# Design review of a nanobody against a bacterial DUF4440 domain-containing protein

A loop phenylalanine stood out at this site on a bacterial DUF4440 domain-containing protein, because both the framework and CDR3 of the starting nanobody gathered around it. All structures and binding effects described here were predicted by computation, and none was measured in a laboratory.

Target sequence: MGSEHLSMLEEQLRRAMIDSDLSTLDQLLADDLIFTNHLGQVMSKQDDLEAHRTGFVNIHSIVQSVQITRSQEEMAIVSVHSHICGEFGGMPSDVSLRFTRIWQRRNHQQWQVVAAHSTLVQEI

Starting nanobody: QVQLVESGGGLAQAGGSLRLSCAASGRTFSIDGYAWFRQPPGKEREFVAAGYFIEGSTYYADSVKGRFTISRDNAKNTVYLQMNSLKPEDTAVYYCAAVEGAVFGIGAVLRYWGQGTQVTVSS

Backbone model:
Amino acid sequence: MGSEHLSMLEEQLRRAMIDSDLSTLDQLLADDLIFTNHLGQVMSKQDDLEAHRTGFVNIHSIVQSVQITRSQEEMAIVSVHSHICGEFGGMPSDVSLRFTRIWQRRNHQQWQVVAAHSTLVQEI
Amino acid sequence: QVQLVESGGGLAQAGGSLRLSCAASGRTFSIDGYAWFRQPPGKEREFVAAGYFIEGSTYYADSVKGRFTISRDNAKNTVYLQMNSLKPEDTAVYYCAAVEGAVFGIGAVLRYWGQGTQVTVSS
Repeated sequence: MGSEHLSMLEEQLRRAMIDSDLSTLDQLLADDLIFTNHLGQVMSKQDDLEAHRTGFVNIHSIVQSVQITRSQEEMAIVSVHSHICGEFGGMPSDVSLRFTRIWQRRNHQQWQVVAAHSTLVQEI
Repeated sequence: QVQLVESGGGLAQAGGSLRLSCAASGRTFSIDGYAWFRQPPGKEREFVAAGYFIEGSTYYADSVKGRFTISRDNAKNTVYLQMNSLKPEDTAVYYCAAVEGAVFGIGAVLRYWGQGTQVTVSS
């Protein structure tokens, strides 16, 4: 996978989260996604989709920086800093997280996130 | 494990009131708040209200703001949704969920849900 393709996938995911674009999120996230959040809780793809579908999560902005990537023919690893502003259960939040995402090539050259992990970034 | 049981649903007239209850039991010490959701007929489940313990803050969807109030009784380990000025569009199955991971970012977990209680508002 080329770096331009990985960047396009990451941008599609970023916009889909901001827009709560359920169709795009469903395409980009593997059905067997393992997502570990910054509190050590394990979430499924359906947990993430439900949060967007219900309006429990309403993201206004995601600003990404300090991206590190490792790519192979069938897998890519992304580590990225994300500054996120939005409402979560109605509560305004302004948080910085570092995400590690594992992208995997599926059938028909489709790429999906199969694993993700986020860690709270302390801003000094 | 946390178990949640909703009650208090039923039939109401437009302009009327209902109070829903959500009784929590089990290992509730890890719960940071509670949220109410509803699923109108033929529609997706939607966020209604949330209450958080640490700050005592409450938040509401725009469609219910000013009409609904979330509250709790710690002694009974019970969360309430007071629904006033009911409208036919409030007709839905109402669900209580426990909120884990007081919100600092995306991915707060709604692992524990009640079975739902039907609210029907006739015009």

Residues are numbered sequentially along each chain, not by an antibody scheme. The phenylalanine was target F56, and it met binder F37, F47, A108 and L110. Binder E44 and R45 formed salt bridges with target R53 and E50, respectively, while CDR2 lay along the target loop from F88 to P92. Each step was made on the best design so far, the current lead, which at first was the starting nanobody.

Step 1. I106V and A108P altered two CDR3 residues that rested against target I84 and F88, and against F56, respectively. The variant ranked lower and was dropped. It could not be placed reliably on the target, so its contacts were unknown. Valine may have reached less far into the hydrophobic patch, or proline may have constrained the loop.

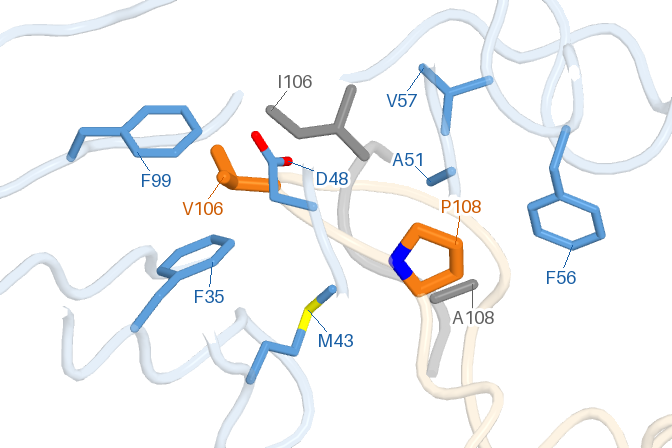
I106V and A108P near target F35, M43 and F56, with old side chains gray, new ones orange and target residues blue. Each close-up shows one of several predicted models, with close polar atoms joined by dashes; the text counts only contacts that most of the models share.

Step 2. V103G and L110P replaced a CDR3 valine with no consistent target contact and a leucine that leaned on target F56. Together they were predicted to weaken binding greatly, and the current lead stayed. No dependable binding position emerged. Glycine loosens a backbone and proline restricts it, so either could have disturbed the loop's shape.

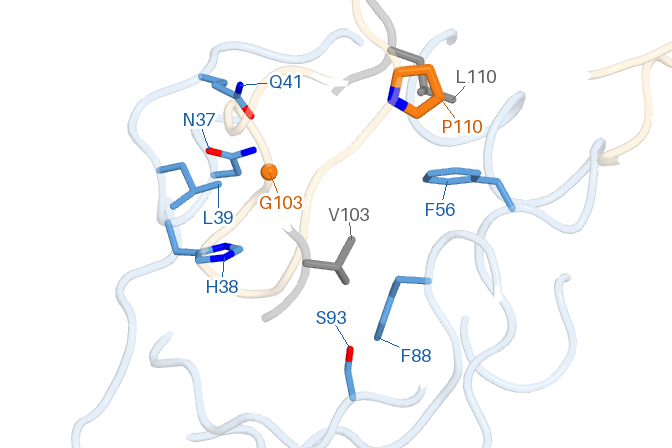
L110P and V103G shown with target H38, L39, F56 and F88.

Step 3. F104H and L110S made CDR3 more polar. Binder F104 had grazed target H38, S93 and V95, and L110 had lain against F56. The pair ranked about level with the current lead and was not adopted. The nanobody sat differently, with H104 against target L97 and S110 only brushing F56. The new contact may have offset the diminished one, though the shift made comparison difficult.

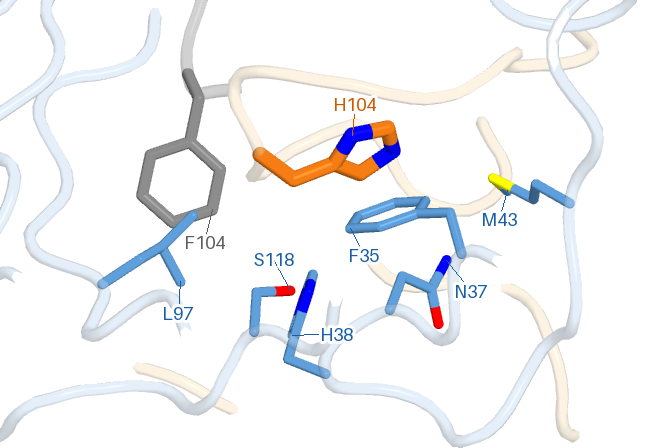
F104H near target H38 and L97, with the old binder laid onto the new pose.

Step 4. Y52I was paired with I106L. In CDR2, Y52 had hydrogen-bonded to the backbone of target F88 and G89 and touched M91, while I106 had met I84 and F88. This was a much poorer predicted binder and was set aside. Its placement was uncertain. Isoleucine cannot supply tyrosine's hydrogen bonds, a plausible cost, although the altered branching at 106 could also have mattered.

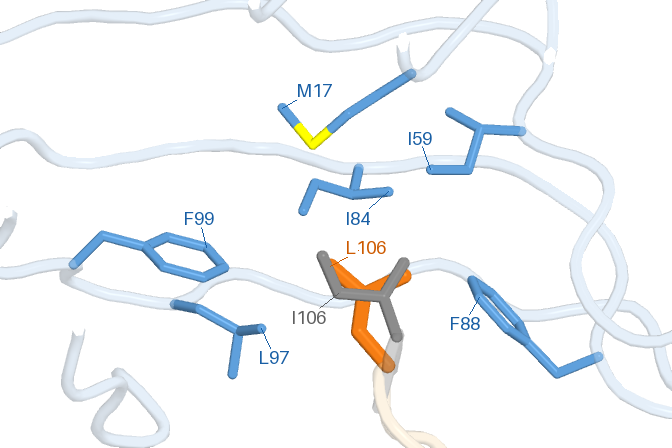
I106L among target I84, F88, L97 and F99.

Step 5. F104L and R111H changed two lightly engaged CDR3 residues, the first near target H38, S93 and V95, the second near Q41 and V42. The design ranked far lower and was discarded. It had no trustworthy pose, and the faint original contacts did not explain so large a drop.

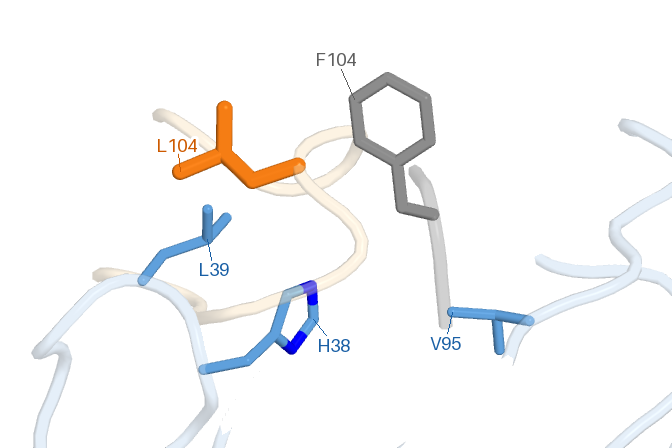
F104L beside target H38, L39 and V95.

Step 6. Y59M and F104D removed two aromatic rings. Y59, in CDR2, had covered target G90, M91 and P92, whereas F104 had only skimmed the surface around H38. Predicted binding weakened sharply, leaving the current lead in place. The complex was too uncertain to read. A flat ring may have suited that glycine- and proline-containing loop better than flexible methionine, but the aspartate's share was unknown.

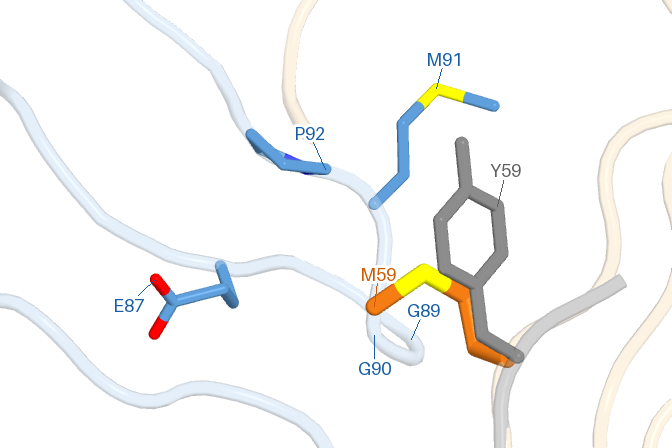
Y59M next to target G90, M91 and P92.

Step 7. E100D and F104Y were conservative CDR3 substitutions at residues in slight contact with target Q41 and with H38, S93 and V95, respectively. Predicted binding was essentially unchanged, and neither was kept. D100 made a hydrogen bond to target Q41 involving backbone, and Y104 brushed H38 and L39. Similar chemistry at the interface's edge probably left the balance much as it was.

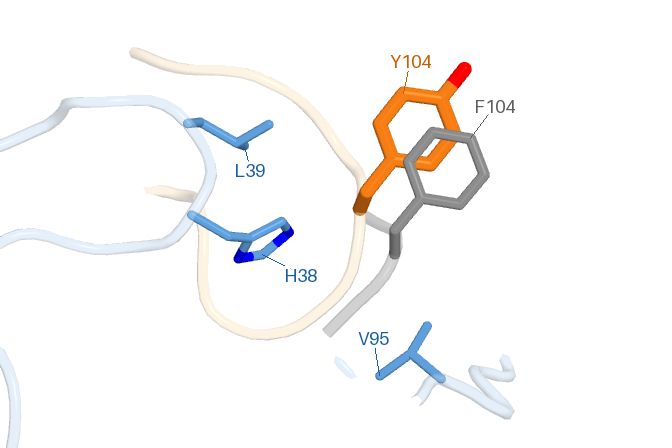
F104Y alongside target H38, L39 and V95.

Step 8. G101D and R111S made CDR3 more negative. G101 had just reached target L39 and Q41, and R111 had just reached Q41 and V42. The result was a far poorer predicted binder, which was not retained. No convincing complex was obtained. The loop may have needed glycine's flexibility, or the arginine may have mattered more than its contacts suggested.

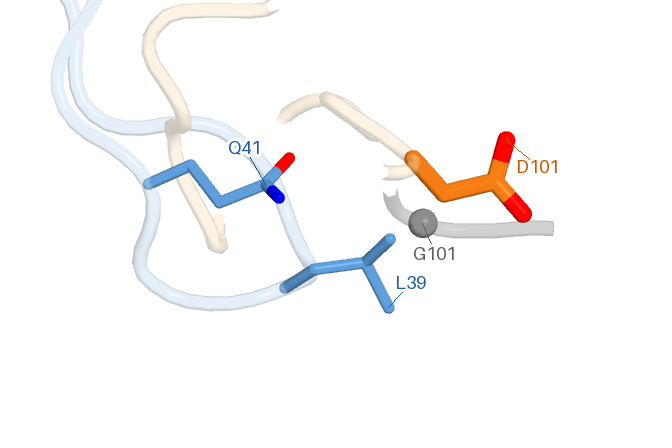
G101D near target L39 and Q41.

Step 9. I106S and R111Y replaced the binder isoleucine lying against target I84 and F88 and the arginine bordering Q41 and V42. The variant ranked far below the current lead and went no further. Its binding position was unresolved. A small polar serine seemed ill suited to two hydrophobic neighbours, though the tyrosine could have contributed.

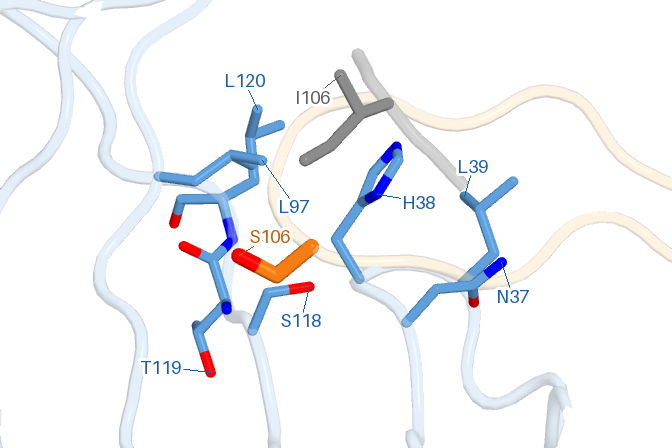
I106S shown with target N37, H38, L97 and L120.

Step 10. F104R and R111G added an arginine at the CDR3 position skirting target H38, S93 and V95, and removed the one skirting Q41 and V42. They were predicted to weaken binding severely and were dropped. There was no reliable interface to inspect. Every variant lacking R111 had so far fared badly, but each carried a second substitution.

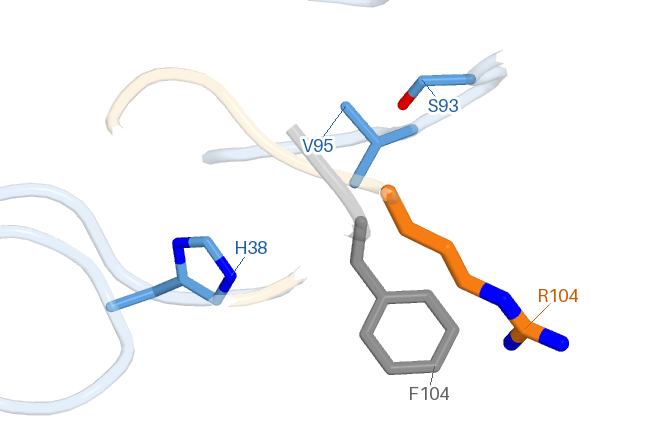
F104R close to target H38, S93 and V95.

Step 11. Y59L and I106M kept hydrophobic side chains at the binder positions facing target G90, M91 and P92, and target I84 and F88. The design ranked much lower, so the current lead held. It could not be positioned with confidence. Hydrophobicity alone was apparently insufficient at one or both positions, where shape may also have counted.

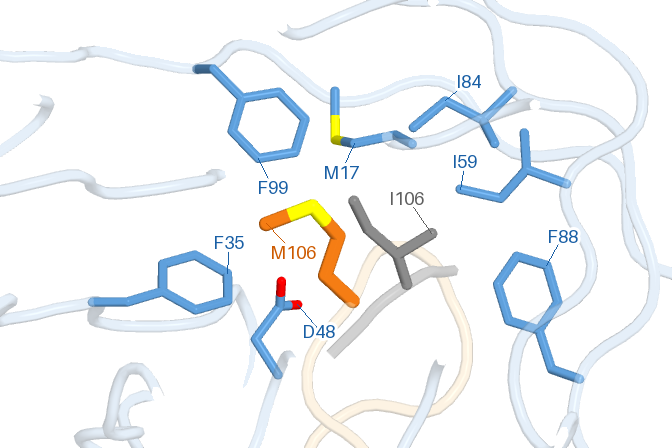
I106M amid target I84, F88 and F99.

Step 12. G105R and V109F enlarged two CDR3 residues. G105 had grazed target F88, and V109 had nestled against Q41 and M43. This much poorer predicted binder was not carried forward. Its pose was undetermined, but either large side chain might have crowded a space that fitted a small one.

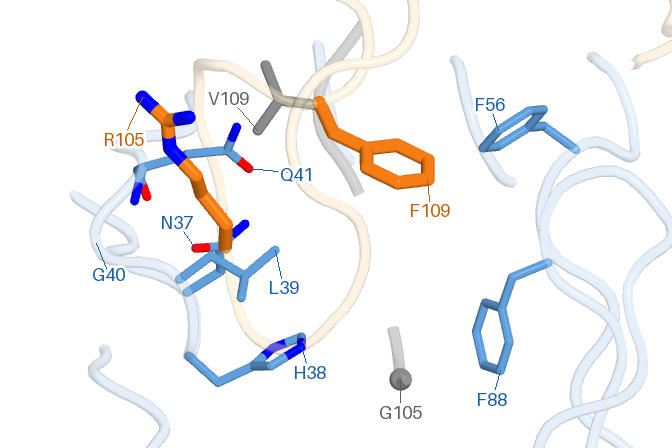
G105R and V109F shown with target N37, Q41, F56 and F88.

Step 13. Y52D and F104R exchanged aromatic binder residues for charged ones. Y52 had bonded to the backbone of target F88 and G89, and F104 had sat loosely by H38, S93 and V95. The pair ranked far lower and was rejected. No credible pose resulted. Short, charged aspartate probably could not stand in for tyrosine, although F104R had also appeared in a much poorer design.

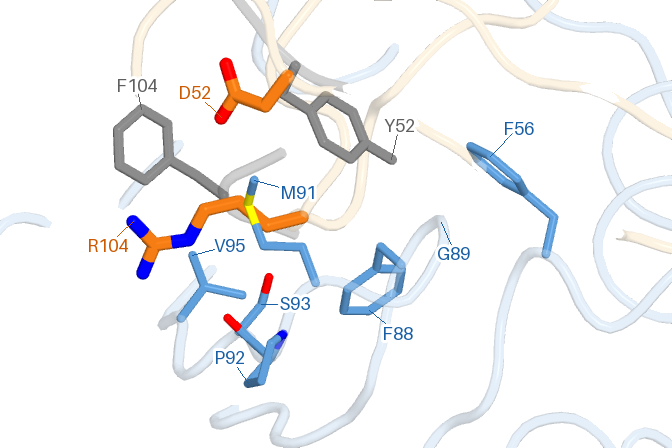
F104R and Y52D around target F88, G89, M91 and S93.

Step 14. Y59W and G105Q added bulk where the binder covered target G90, M91 and P92 and where it brushed F88. The substitutions were predicted to weaken binding and were not kept. Both new residues retained those contacts, and binder R111 gained a salt bridge with target D47. Nothing in the contacts accounted for the decline.

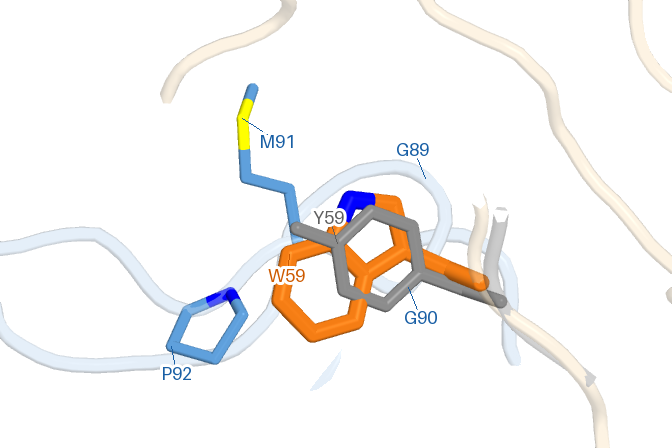
Y59W against target G89, G90, M91 and P92.

Step 15. G107Q and L110P changed the CDR3 glycine whose backbone hydrogen-bonded to target N37 and the leucine resting on F56. The variant was a far poorer predicted binder, and the current lead remained. Its contacts could not be established. Proline at 110 had now featured in two large losses, making it a reasonable suspect without clearing the glutamine.

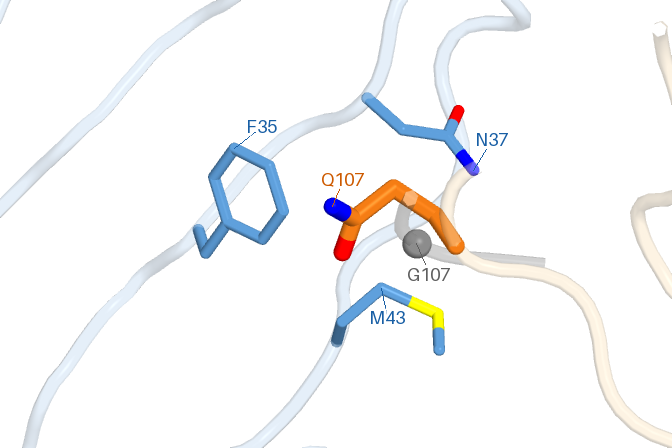
G107Q near target F35, N37 and M43.

Step 16. E100L and F104E removed one CDR3 glutamate and introduced another. E100 had lightly touched target Q41, and F104 had done the same with H38, S93 and V95. The design ranked higher and became the current lead. L100 still grazed target Q41, E104 skimmed H38, M91, S93 and L120, and binder R111 formed a salt bridge with D47. Moving the negative charge may have favored that bridge, but it had also appeared in the lower-ranked step 14, so the contacts explained the gain only partly.

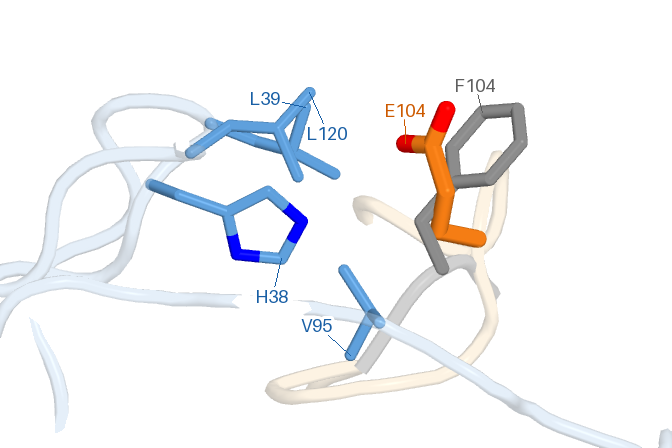
F104E beside target H38, L39, V95 and L120.

Step 17. G107F and A108F put aromatic rings on neighbouring CDR3 positions. G107 had offered a backbone hydrogen bond to target N37, and A108 had touched F56. The pair was predicted to strengthen binding, and both substitutions joined the current lead. F107 kept the hydrogen bond and settled among target F35, M43, I84, L97 and F99, while F108 met F56, F88 and G89. Binder I106 gained contact with target L97, and Y52 lost its bond to F88. The rings probably filled hydrophobic space that the small residues had left open, though neither was tested alone.

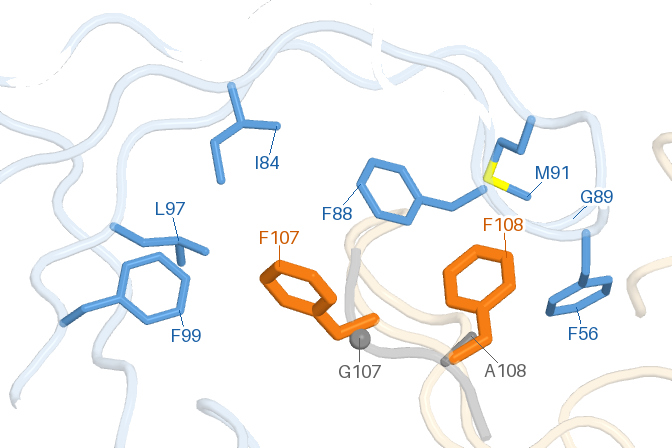
G107F and A108F among target F56, I84, F88, L97 and F99.

Step 18. Y52L and G105S replaced the CDR2 tyrosine, now hydrogen-bonded to the backbone of target G89 and touching M91, and the CDR3 glycine grazing F88 and S93. The variant ranked far lower and was dropped. It lacked a dependable pose. As with the other replacements of Y52, losing the ring and its hydroxyl was a likely cost, although the loop may also have preferred glycine at 105.

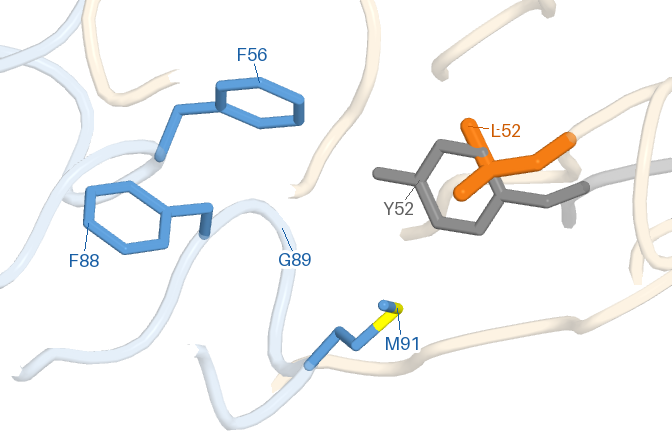
Y52L next to target F56, F88, G89 and M91.

The best design overall came from step 17 and carried E100L, F104E, G107F and A108F. It was a far better predicted binder than the start, with moderate confidence in its modelled interface.

Final nanobody: QVQLVESGGGLAQAGGSLRLSCAASGRTFSIDGYAWFRQPPGKEREFVAAGYFIEGSTYYADSVKGRFTISRDNAKNTVYLQMNSLKPEDTAVYYCAAVLGAVEGIFFVLRYWGQGTQVTVSS

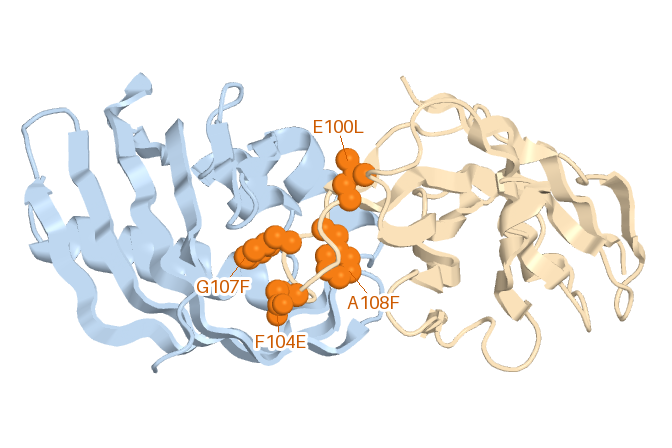
The whole final complex, with the target pale blue, the binder pale orange and side chains that differ from the start as orange spheres.

The predictions favored large hydrophobic side chains in the middle of CDR3. Binder F107 occupied the patch formed by target F35, M43, I84, L97 and F99 while keeping its backbone bond to N37, and F108 joined F37, F47 and L110 around target F56. Alongside them, binder I106 ended against target V95 and L97, and V109 against Q41 and M43. In CDR2, the favored residues were tyrosines, with Y52 bonding to the backbone of target G89 and Y59 covering G90 to P92.

At the edge, the predictions favored L100 with E104, and keeping R111, which paired with target D47 and bonded to the V42 backbone. They weighed against prolines at binder 108 and 110, arginine at 104, and replacing Y52, Y59, I106 or the glycines at 101 and 105. Because every substitution was tested with a partner, these preferences were inferred from pairs and remained uncertain for any single residue.